# Tuning an antibody against a Sphingobacterium cytochrome

The surface this antibody covers combines a helical stretch, carrying both charged and hydrophobic side chains, with neighbouring loops that expose their backbone. It belongs to a c-type cytochrome from Sphingobacterium.

The target sequence: MTVLNVSYTNFSKALFETKCSSCHATGRSASGRWTFSGYISVKDNIAKINNAVLVTKSMPLGSSLSAKEIELLDAWIKRNSPEN

The starting antibody Fv: VH: QVQLVQSGAEVKKPGASVKVSCKASGYTFTDALIHWVRQAPGQGLEWMGTINAYNGRTNYAQKFQGRVSMTRDTSTSTVYMELSSLRYEDTAVYYCARYEIWFLAPPGDIPVNGLDYWGQGTLVTVSS VL: QSVLTQPASVSGSPGQSITISCTGTSSDVENYGFISWYQQHPGKAPKLMIYEDSKRASGVSSRFSGSKSGNTASLTISGLQAEDEADYYCFSNLRNGYAVFGGGTKLTVL

This is the structural model for those sequences.
Amino acid sequence: MTVLNVSYTNFSKALFETKCSSCHATGRSASGRWTFSGYISVKDNIAKINNAVLVTKSMPLGSSLSAKEIELLDAWIKRNSPEN
Amino acid sequence: QVQLVQSGAEVKKPGASVKVSCKASGYTFTDALIHWVRQAPGQGLEWMGTINAYNGRTNYAQKFQGRVSMTRDTSTSTVYMELSSLRYEDTAVYYCARYEIWFLAPPGDIPVNGLDYWGQGTLVTVSS
Amino acid sequence: QSVLTQPASVSGSPGQSITISCTGTSSDVENYGFISWYQQHPGKAPKLMIYEDSKRASGVSSRFSGSKSGNTASLTISGLQAEDEADYYCFSNLRNGYAVFGGGTKLTVL
């Protein structure tokens, strides 16, 4: 996928599963704050996700995104975070 | 009650260093960023940098790169800002301020994406 | 480079409304994150008034409101009172963990 066609299905789902679900999936330590449970939970919180991950870089706590992952996440959000 | 309590005023000579502490209480220390902000007499607020209390990552304003160092001690819930090679123009009040990094969950604490609690300020005077 | 520009001063009479602007560098619009606003009385630490562009902090009067459109954020204070006389600063997070304050605006209540 490219910055022109990046979507939840082809990129962001795997990113959130890899980087976010250990603490934010249902029943995990930070899930009460925000629960990662699929596209809708991400879309509904996209402004806060953008702020934490791309602006302040306060999340994720125990890992980091590569330069390519940052580029693709940013492009996806700028494309209004399409599901497909 | 969230509090940020800073170390006391300091008088330094040009060329020296100063290290200001900021002790946090009333919240989980590692759930926030701490920003350092200074204000010279009669001047506006100037952002110096941030430290992530969880992992110790820092970001410094370009103006201070190479002269500022921010550290934290999770065992005492304290952040430190050290400014070296002091000049007369470094005379200012230095503030620490909290920025939460968690989406707060029920029951009713909502995270504030802003500098919601500030220390009392530490006056650093640089004079010969 | 990413800066926030505010007017140096504004004034109004008791009971009136005023608006303080905070304008980002137009070539860097995508670098700016959430805007917040701080009130500072002489000799005191700043106090958070508005966060996330338009949300009031706890305990802040509904006379204070914030908005953002394009590269400009605005703080509006209605029903001006003497205690509103203070310095006001806008603040933005910037991408990659940086941040910036506006230059500050002195509000005088005449």

All structures and outcomes here come from modelling and remain untested predictions. Antibody residues are marked HC (heavy chain) or LC (light chain) and numbered sequentially along each chain; unmarked residues are the target's. Each design is built on, and compared with, the best so far, called the template.

## 1. HC 31 and 103

Tyrosine in place of HC Asp31, with methionine in place of HC Phe103, is predicted to be neutral. The salt bridge from HC Asp31 to Arg33 disappears. Methionine still lies against Trp34, Ile49 and Ala52, trading Lys48 for His24 and Met59, so this largely hydrophobic pocket seems to accept a flexible nonpolar side chain. The starting antibody remains the template.

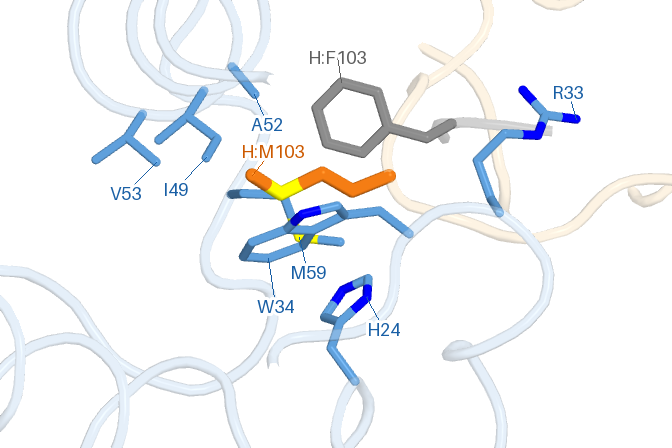
Methionine (orange) in place of HC Phe103 (gray), with target residues in blue, including His24, Trp34, Ile49 and Met59. Each close-up shows one of several predicted models, with close polar atoms joined by dashes; the text goes by what most predictions agree on, which may be fewer bonds.

## 2. HC 113 and LC 93

With aspartate in place of HC Asn113 and glycine in place of LC Asn93, predicted binding is stronger. The HC asparagine only grazes Lys48 and Asn51, whereas aspartate forms a salt bridge with Lys48. Glycine gives up packing on Thr56, and the HC CDR3 backbone gains hydrogen bonds to Arg33. The charge pair is a plausible cause, though neither replacement is tested alone. This becomes the template.

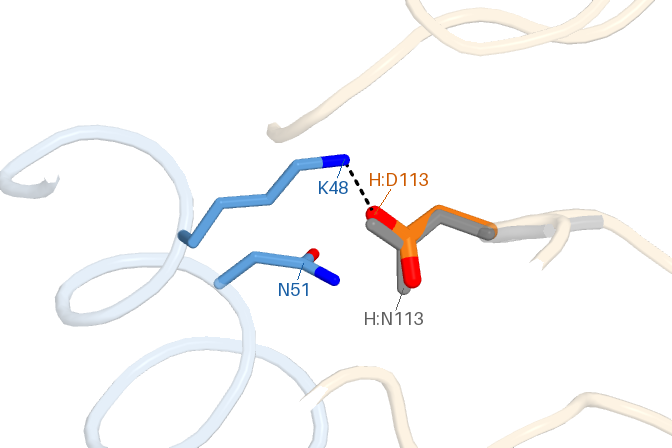
Aspartate in place of HC Asn113, beside Lys48 and Asn51.

## 3. HC 57 and 101, LC 33

Proline in place of HC Arg57, threonine in place of HC Ile101 and aspartate in place of LC Gly33 are together predicted to be strongly deleterious. The model cannot place the antibody reliably, so the new contacts are unknown. Proline cannot reproduce arginine's hydrogen bond to the Pro60 backbone, threonine offers Ser58 and Met59 less nonpolar surface, and aspartate might crowd Val55.

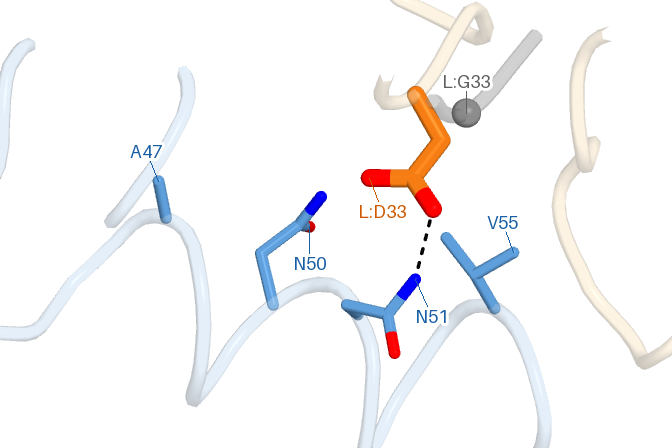
Aspartate in place of LC Gly33, near Asn50, Asn51 and Val55.

## 4. HC 54, 57 and 103

Given arginine in place of HC Tyr54, lysine in place of HC Arg57 and tyrosine in place of HC Phe103, predicted binding is much weaker. The new arginine still meets Leu61, but lysine loses the bond to Pro60. Tyrosine leaves the pocket that phenylalanine fills and only brushes Arg33. Its hydroxyl may be hard to bury there, although the other replacements could share the blame.

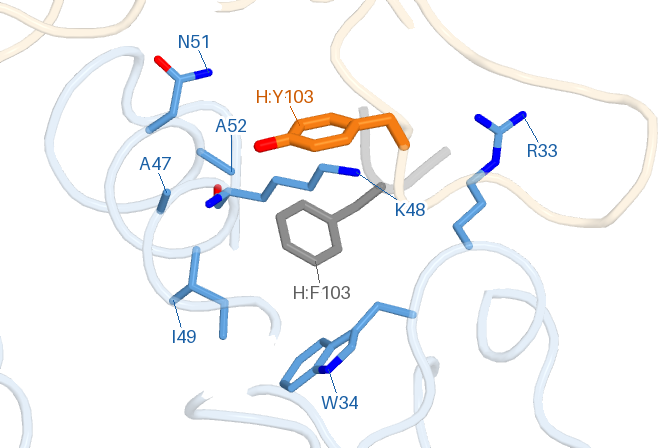
Tyrosine in place of HC Phe103, with Arg33, Trp34, Ile49 and Ala52.

## 5. HC 55

Aspartate in place of HC Asn55 is predicted to be neutral, and the template stays. Lacking the amide's hydrogen donor, aspartate loses the bond to the Leu61 backbone. HC Arg57 gains one to the Lys57 backbone, perhaps compensating.

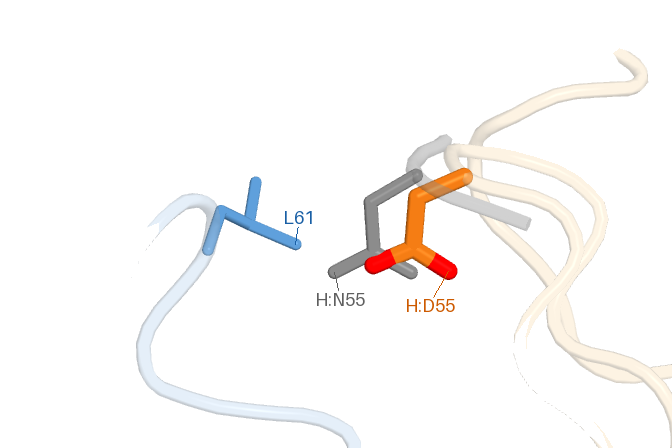
Aspartate in place of HC Asn55, near Leu61.

## 6. LC 34 and 93

Leucine in place of LC Phe34, with histidine in place of LC Gly93, is predicted to be deleterious. Histidine adds packing on Val55 and Thr56, but leucine loses the ring's contact with Ala47 and Asn51. The salt bridge from HC Asp113 to Lys48 also breaks, suggesting that the replacements disturb the fit along the helix.

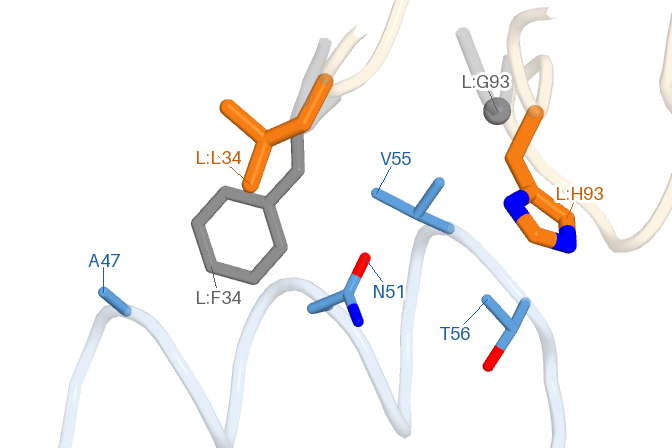
Histidine in place of LC Gly93 and leucine in place of LC Phe34, with Ala47, Asn51, Val55 and Thr56.

## 7. HC 109, LC 34 and 93

For glutamate in place of HC Asp109, glutamate in place of LC Phe34 and phenylalanine in place of LC Gly93, predicted binding is far weaker. No dependable complex emerges. HC Asp109 binds Arg33 through its backbone, which glutamate could also do. Likelier suspects are the charge beside Ala47 and the bulk beside Val55.

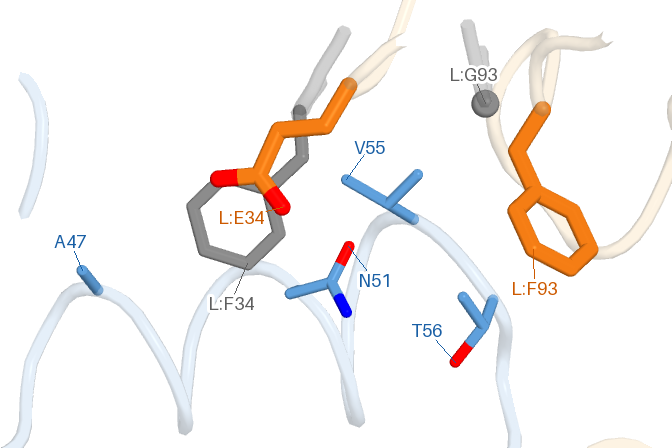
Phenylalanine in place of LC Gly93 and glutamate in place of LC Phe34, with Ala47, Asn51, Val55 and Thr56.

## 8. HC 101 and 105

Tyrosine in place of HC Ile101, with tryptophan in place of HC Ala105, is predicted to be highly deleterious. Again the antibody's position is uncertain. In the template, isoleucine rests on Ser58 and Met59 while the alanine backbone bonds to Arg33; the larger side chains may not fit this loop's arrangement.

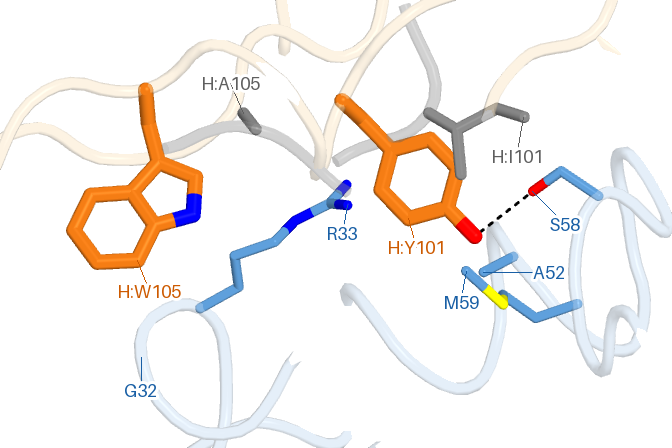
Tyrosine in place of HC Ile101 and tryptophan in place of HC Ala105, with Arg33, Ser58 and Met59.

## 9. HC 107 and 113

With glutamine in place of HC Pro107 and asparagine in place of HC Asp113, predicted binding is weaker. Asparagine hydrogen-bonds to Asn51 but loses the Lys48 salt bridge. Proline's packing on Gly32 goes, and HC Phe103 and HC Leu104 slip off Met59. Both lost charge and a looser loop could contribute.

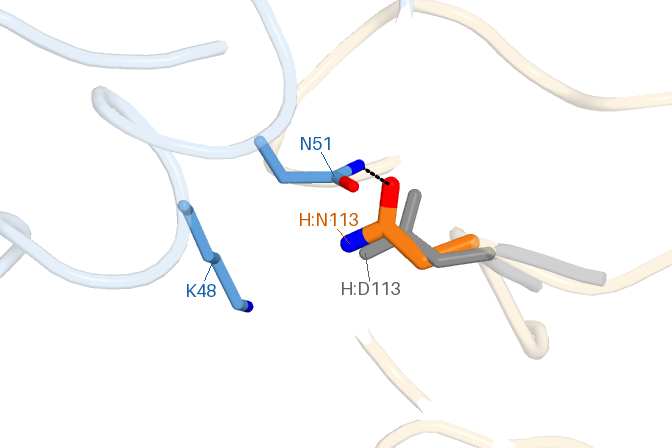
Asparagine in place of HC Asp113, beside Lys48 and Asn51.

## 10. HC 113, LC 34 and 95

Glutamate in place of HC Asp113, asparagine in place of LC Phe34 and glycine in place of LC Arg95 are jointly predicted to be neutral, leaving the template unchanged. Glutamate keeps the Lys48 bridge and bonds to Asn51, while asparagine makes little of the ring's former contact. Removing arginine sacrifices a salt bridge to Asp74 but also removes a positive charge near Lys78, so gains and losses may cancel.

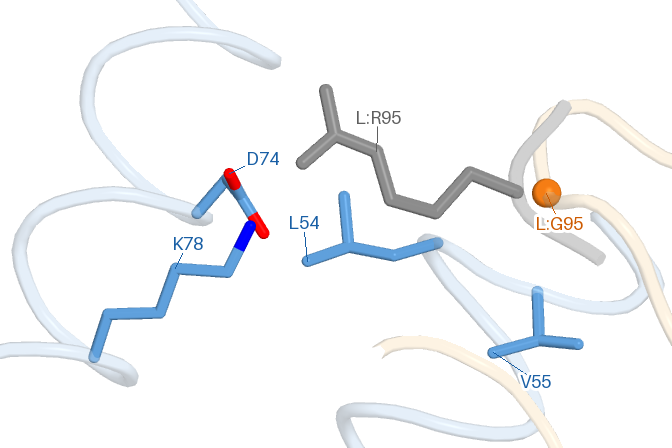
Glycine in place of LC Arg95, with Leu54, Val55, Asp74 and Lys78.

## 11. HC 33, 107 and 113

Isoleucine in place of HC Leu33, threonine in place of HC Pro107 and glutamate in place of HC Asp113 are together predicted to be deleterious. Isoleucine preserves packing on Ser58, and glutamate again engages Lys48 and Asn51. Threonine only skims Gly32. The contacts explain little, though proline's rigidity may matter, as in design 9.

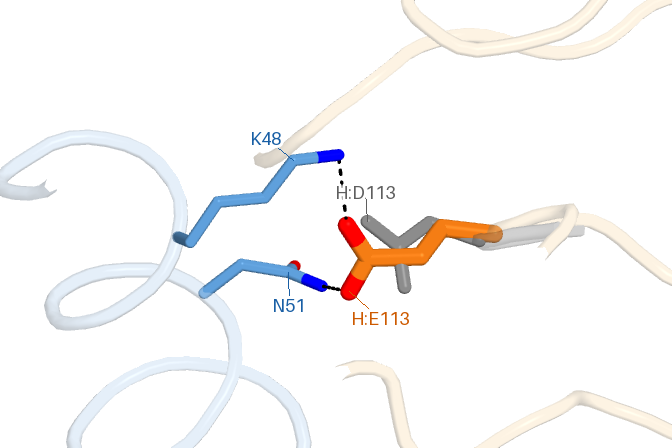
Glutamate in place of HC Asp113, beside Lys48 and Asn51.

## 12. HC 52

Histidine in place of HC Asn52 is predicted to be beneficial. Asparagine hardly reaches Ser58 or Leu61, whereas histidine packs against Ser58 and hydrogen-bonds to its backbone. A polar ring seems well suited to this exposed loop, supplying both surface and a bonding partner. This single replacement gives the new template.

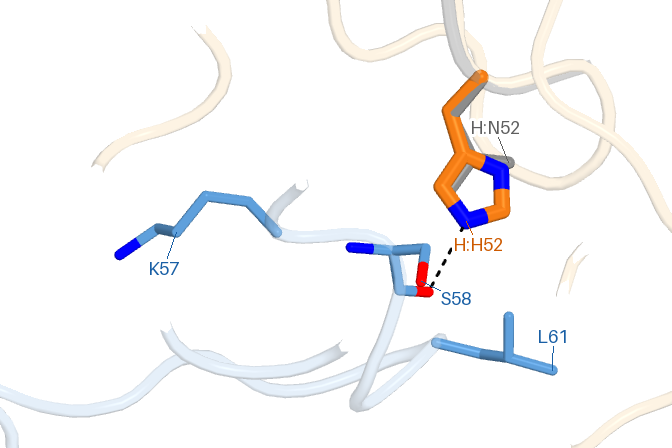
Histidine in place of HC Asn52, with Lys57, Ser58 and Leu61.

## 13. LC 96

With aspartate in place of LC Asn96, predicted binding is essentially unchanged, and so is the template. Aspartate gains a salt bridge to Lys57 and keeps the backbone bond to Leu54, but loses that to Val55. An added charge pair need not bring a net gain.

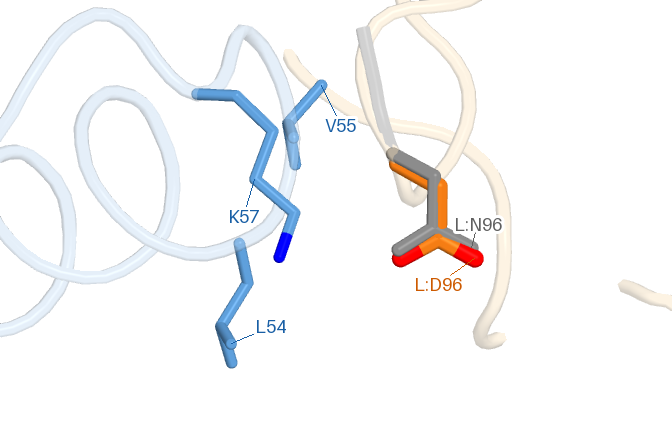
Aspartate in place of LC Asn96, with Leu54, Val55 and Lys57.

## 14. HC 99 and 101, LC 96

Lysine in place of HC Tyr99, leucine in place of HC Ile101 and aspartate in place of LC Asn96 are collectively predicted to be deleterious. Lysine loses tyrosine's hydrogen bond to Asn51 and its packing on Thr56, leucine falls away from Met59, and the Lys48 bridge from HC Asp113 breaks. Since the LC replacement is neutral alone, the HC pair is probably responsible.

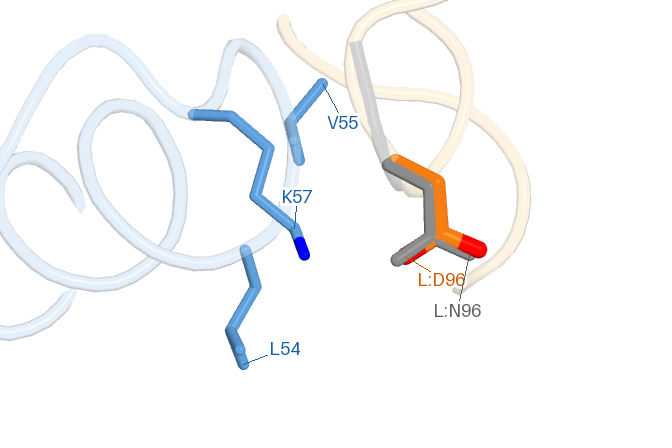
Aspartate in place of LC Asn96, near Leu54, Val55 and Lys57.

## 15. HC 33 and 52, LC 98

With isoleucine in place of HC Leu33, serine in place of HC His52 and arginine in place of LC Tyr98, predicted binding is much weaker. Isoleucine still meets Ser58, and arginine, like tyrosine, only grazes Val55. Serine appears too short to keep histidine's hold on Ser58, the most evident loss, though it is not tested alone.

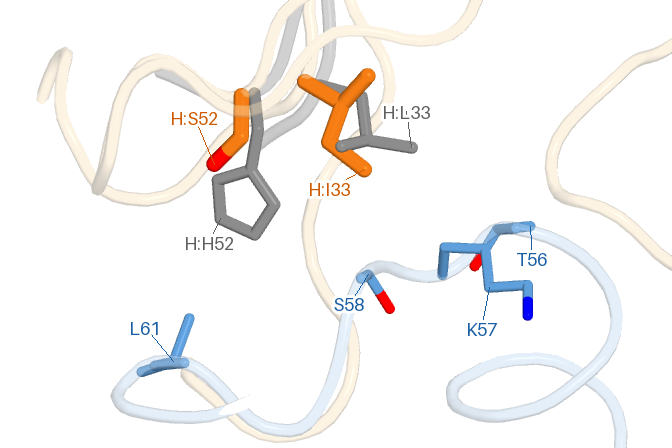
Isoleucine in place of HC Leu33 and serine in place of HC His52, with Thr56, Lys57, Ser58 and Leu61.

## 16. LC 98

Arginine in place of LC Tyr98 is predicted to be neutral by itself, so the template stands. Only a marginal side-chain contact with Val55 goes, along with the backbone bond from LC Asn96 to that residue. This points to the HC replacements as the main problem in design 15.

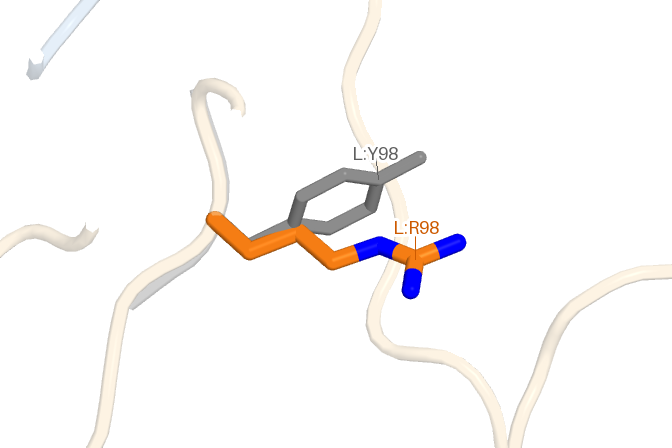
Arginine in place of LC Tyr98, with no target residue close enough to show.

## 17. HC 101, 110 and 112

Phenylalanine in place of HC Ile101, with threonines in place of HC Ile110 and HC Val112, is predicted to be beneficial. The ring keeps isoleucine's packing on Ser58 and Met59 and extends to Leu61, while HC Asp113 adds a bond to Asn51. Neither threonine holds a steady contact. Broader hydrophobic coverage is a plausible explanation, but the threonines could act through loop shape. These replacements are kept.

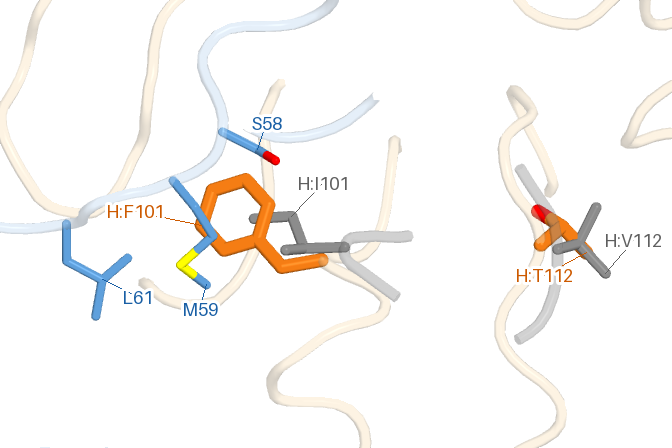
Phenylalanine in place of HC Ile101 and threonine in place of HC Val112, with Ser58, Met59 and Leu61.

## What the predictions favor

Design 17 is the best overall and carries the replacements from designs 2 and 12. Its predicted binding is much stronger than the starting antibody's, with moderate confidence in the modelled interface.

Its sequence: VH: QVQLVQSGAEVKKPGASVKVSCKASGYTFTDALIHWVRQAPGQGLEWMGTIHAYNGRTNYAQKFQGRVSMTRDTSTSTVYMELSSLRYEDTAVYYCARYEFWFLAPPGDTPTDGLDYWGQGTLVTVSS VL: QSVLTQPASVSGSPGQSITISCTGTSSDVENYGFISWYQQHPGKAPKLMIYEDSKRASGVSSRFSGSKSGNTASLTISGLQAEDEADYYCFSGLRNGYAVFGGGTKLTVL

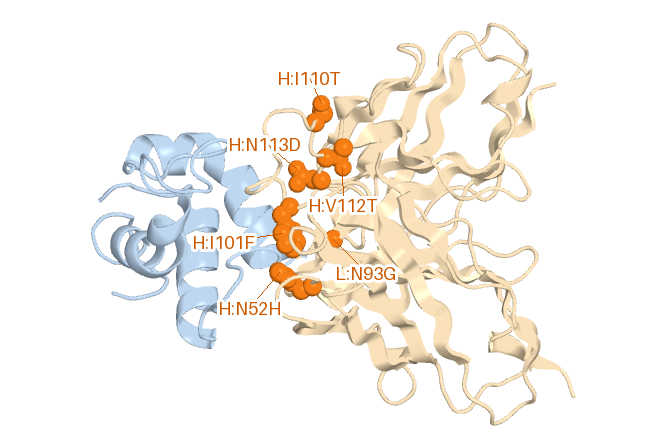
The final complex, with the target pale blue, the antibody pale orange and side chains that differ from the start as orange spheres.

The predictions favor nonpolar side chains at the centre: HC Phe103 in the pocket around Trp34, Ile49 and Ala52, and HC Phe101 across Met59 and Leu61. Around them, they favor histidine at HC 52 for Ser58, an acid at HC 113 for Lys48, and tyrosine at HC 99 for Asn51 and Thr56. The HC CDR3 backbone holds Arg33, while the LC CDR3 backbone pairs with Leu54 and Val55.

They argue against tyrosine at HC 103, tryptophan at HC 105, large rings at LC 93, serine at HC 52 and the loss of HC Pro107, although each warning comes from combined replacements. An extra salt bridge at LC 96 offers no clear predicted advantage.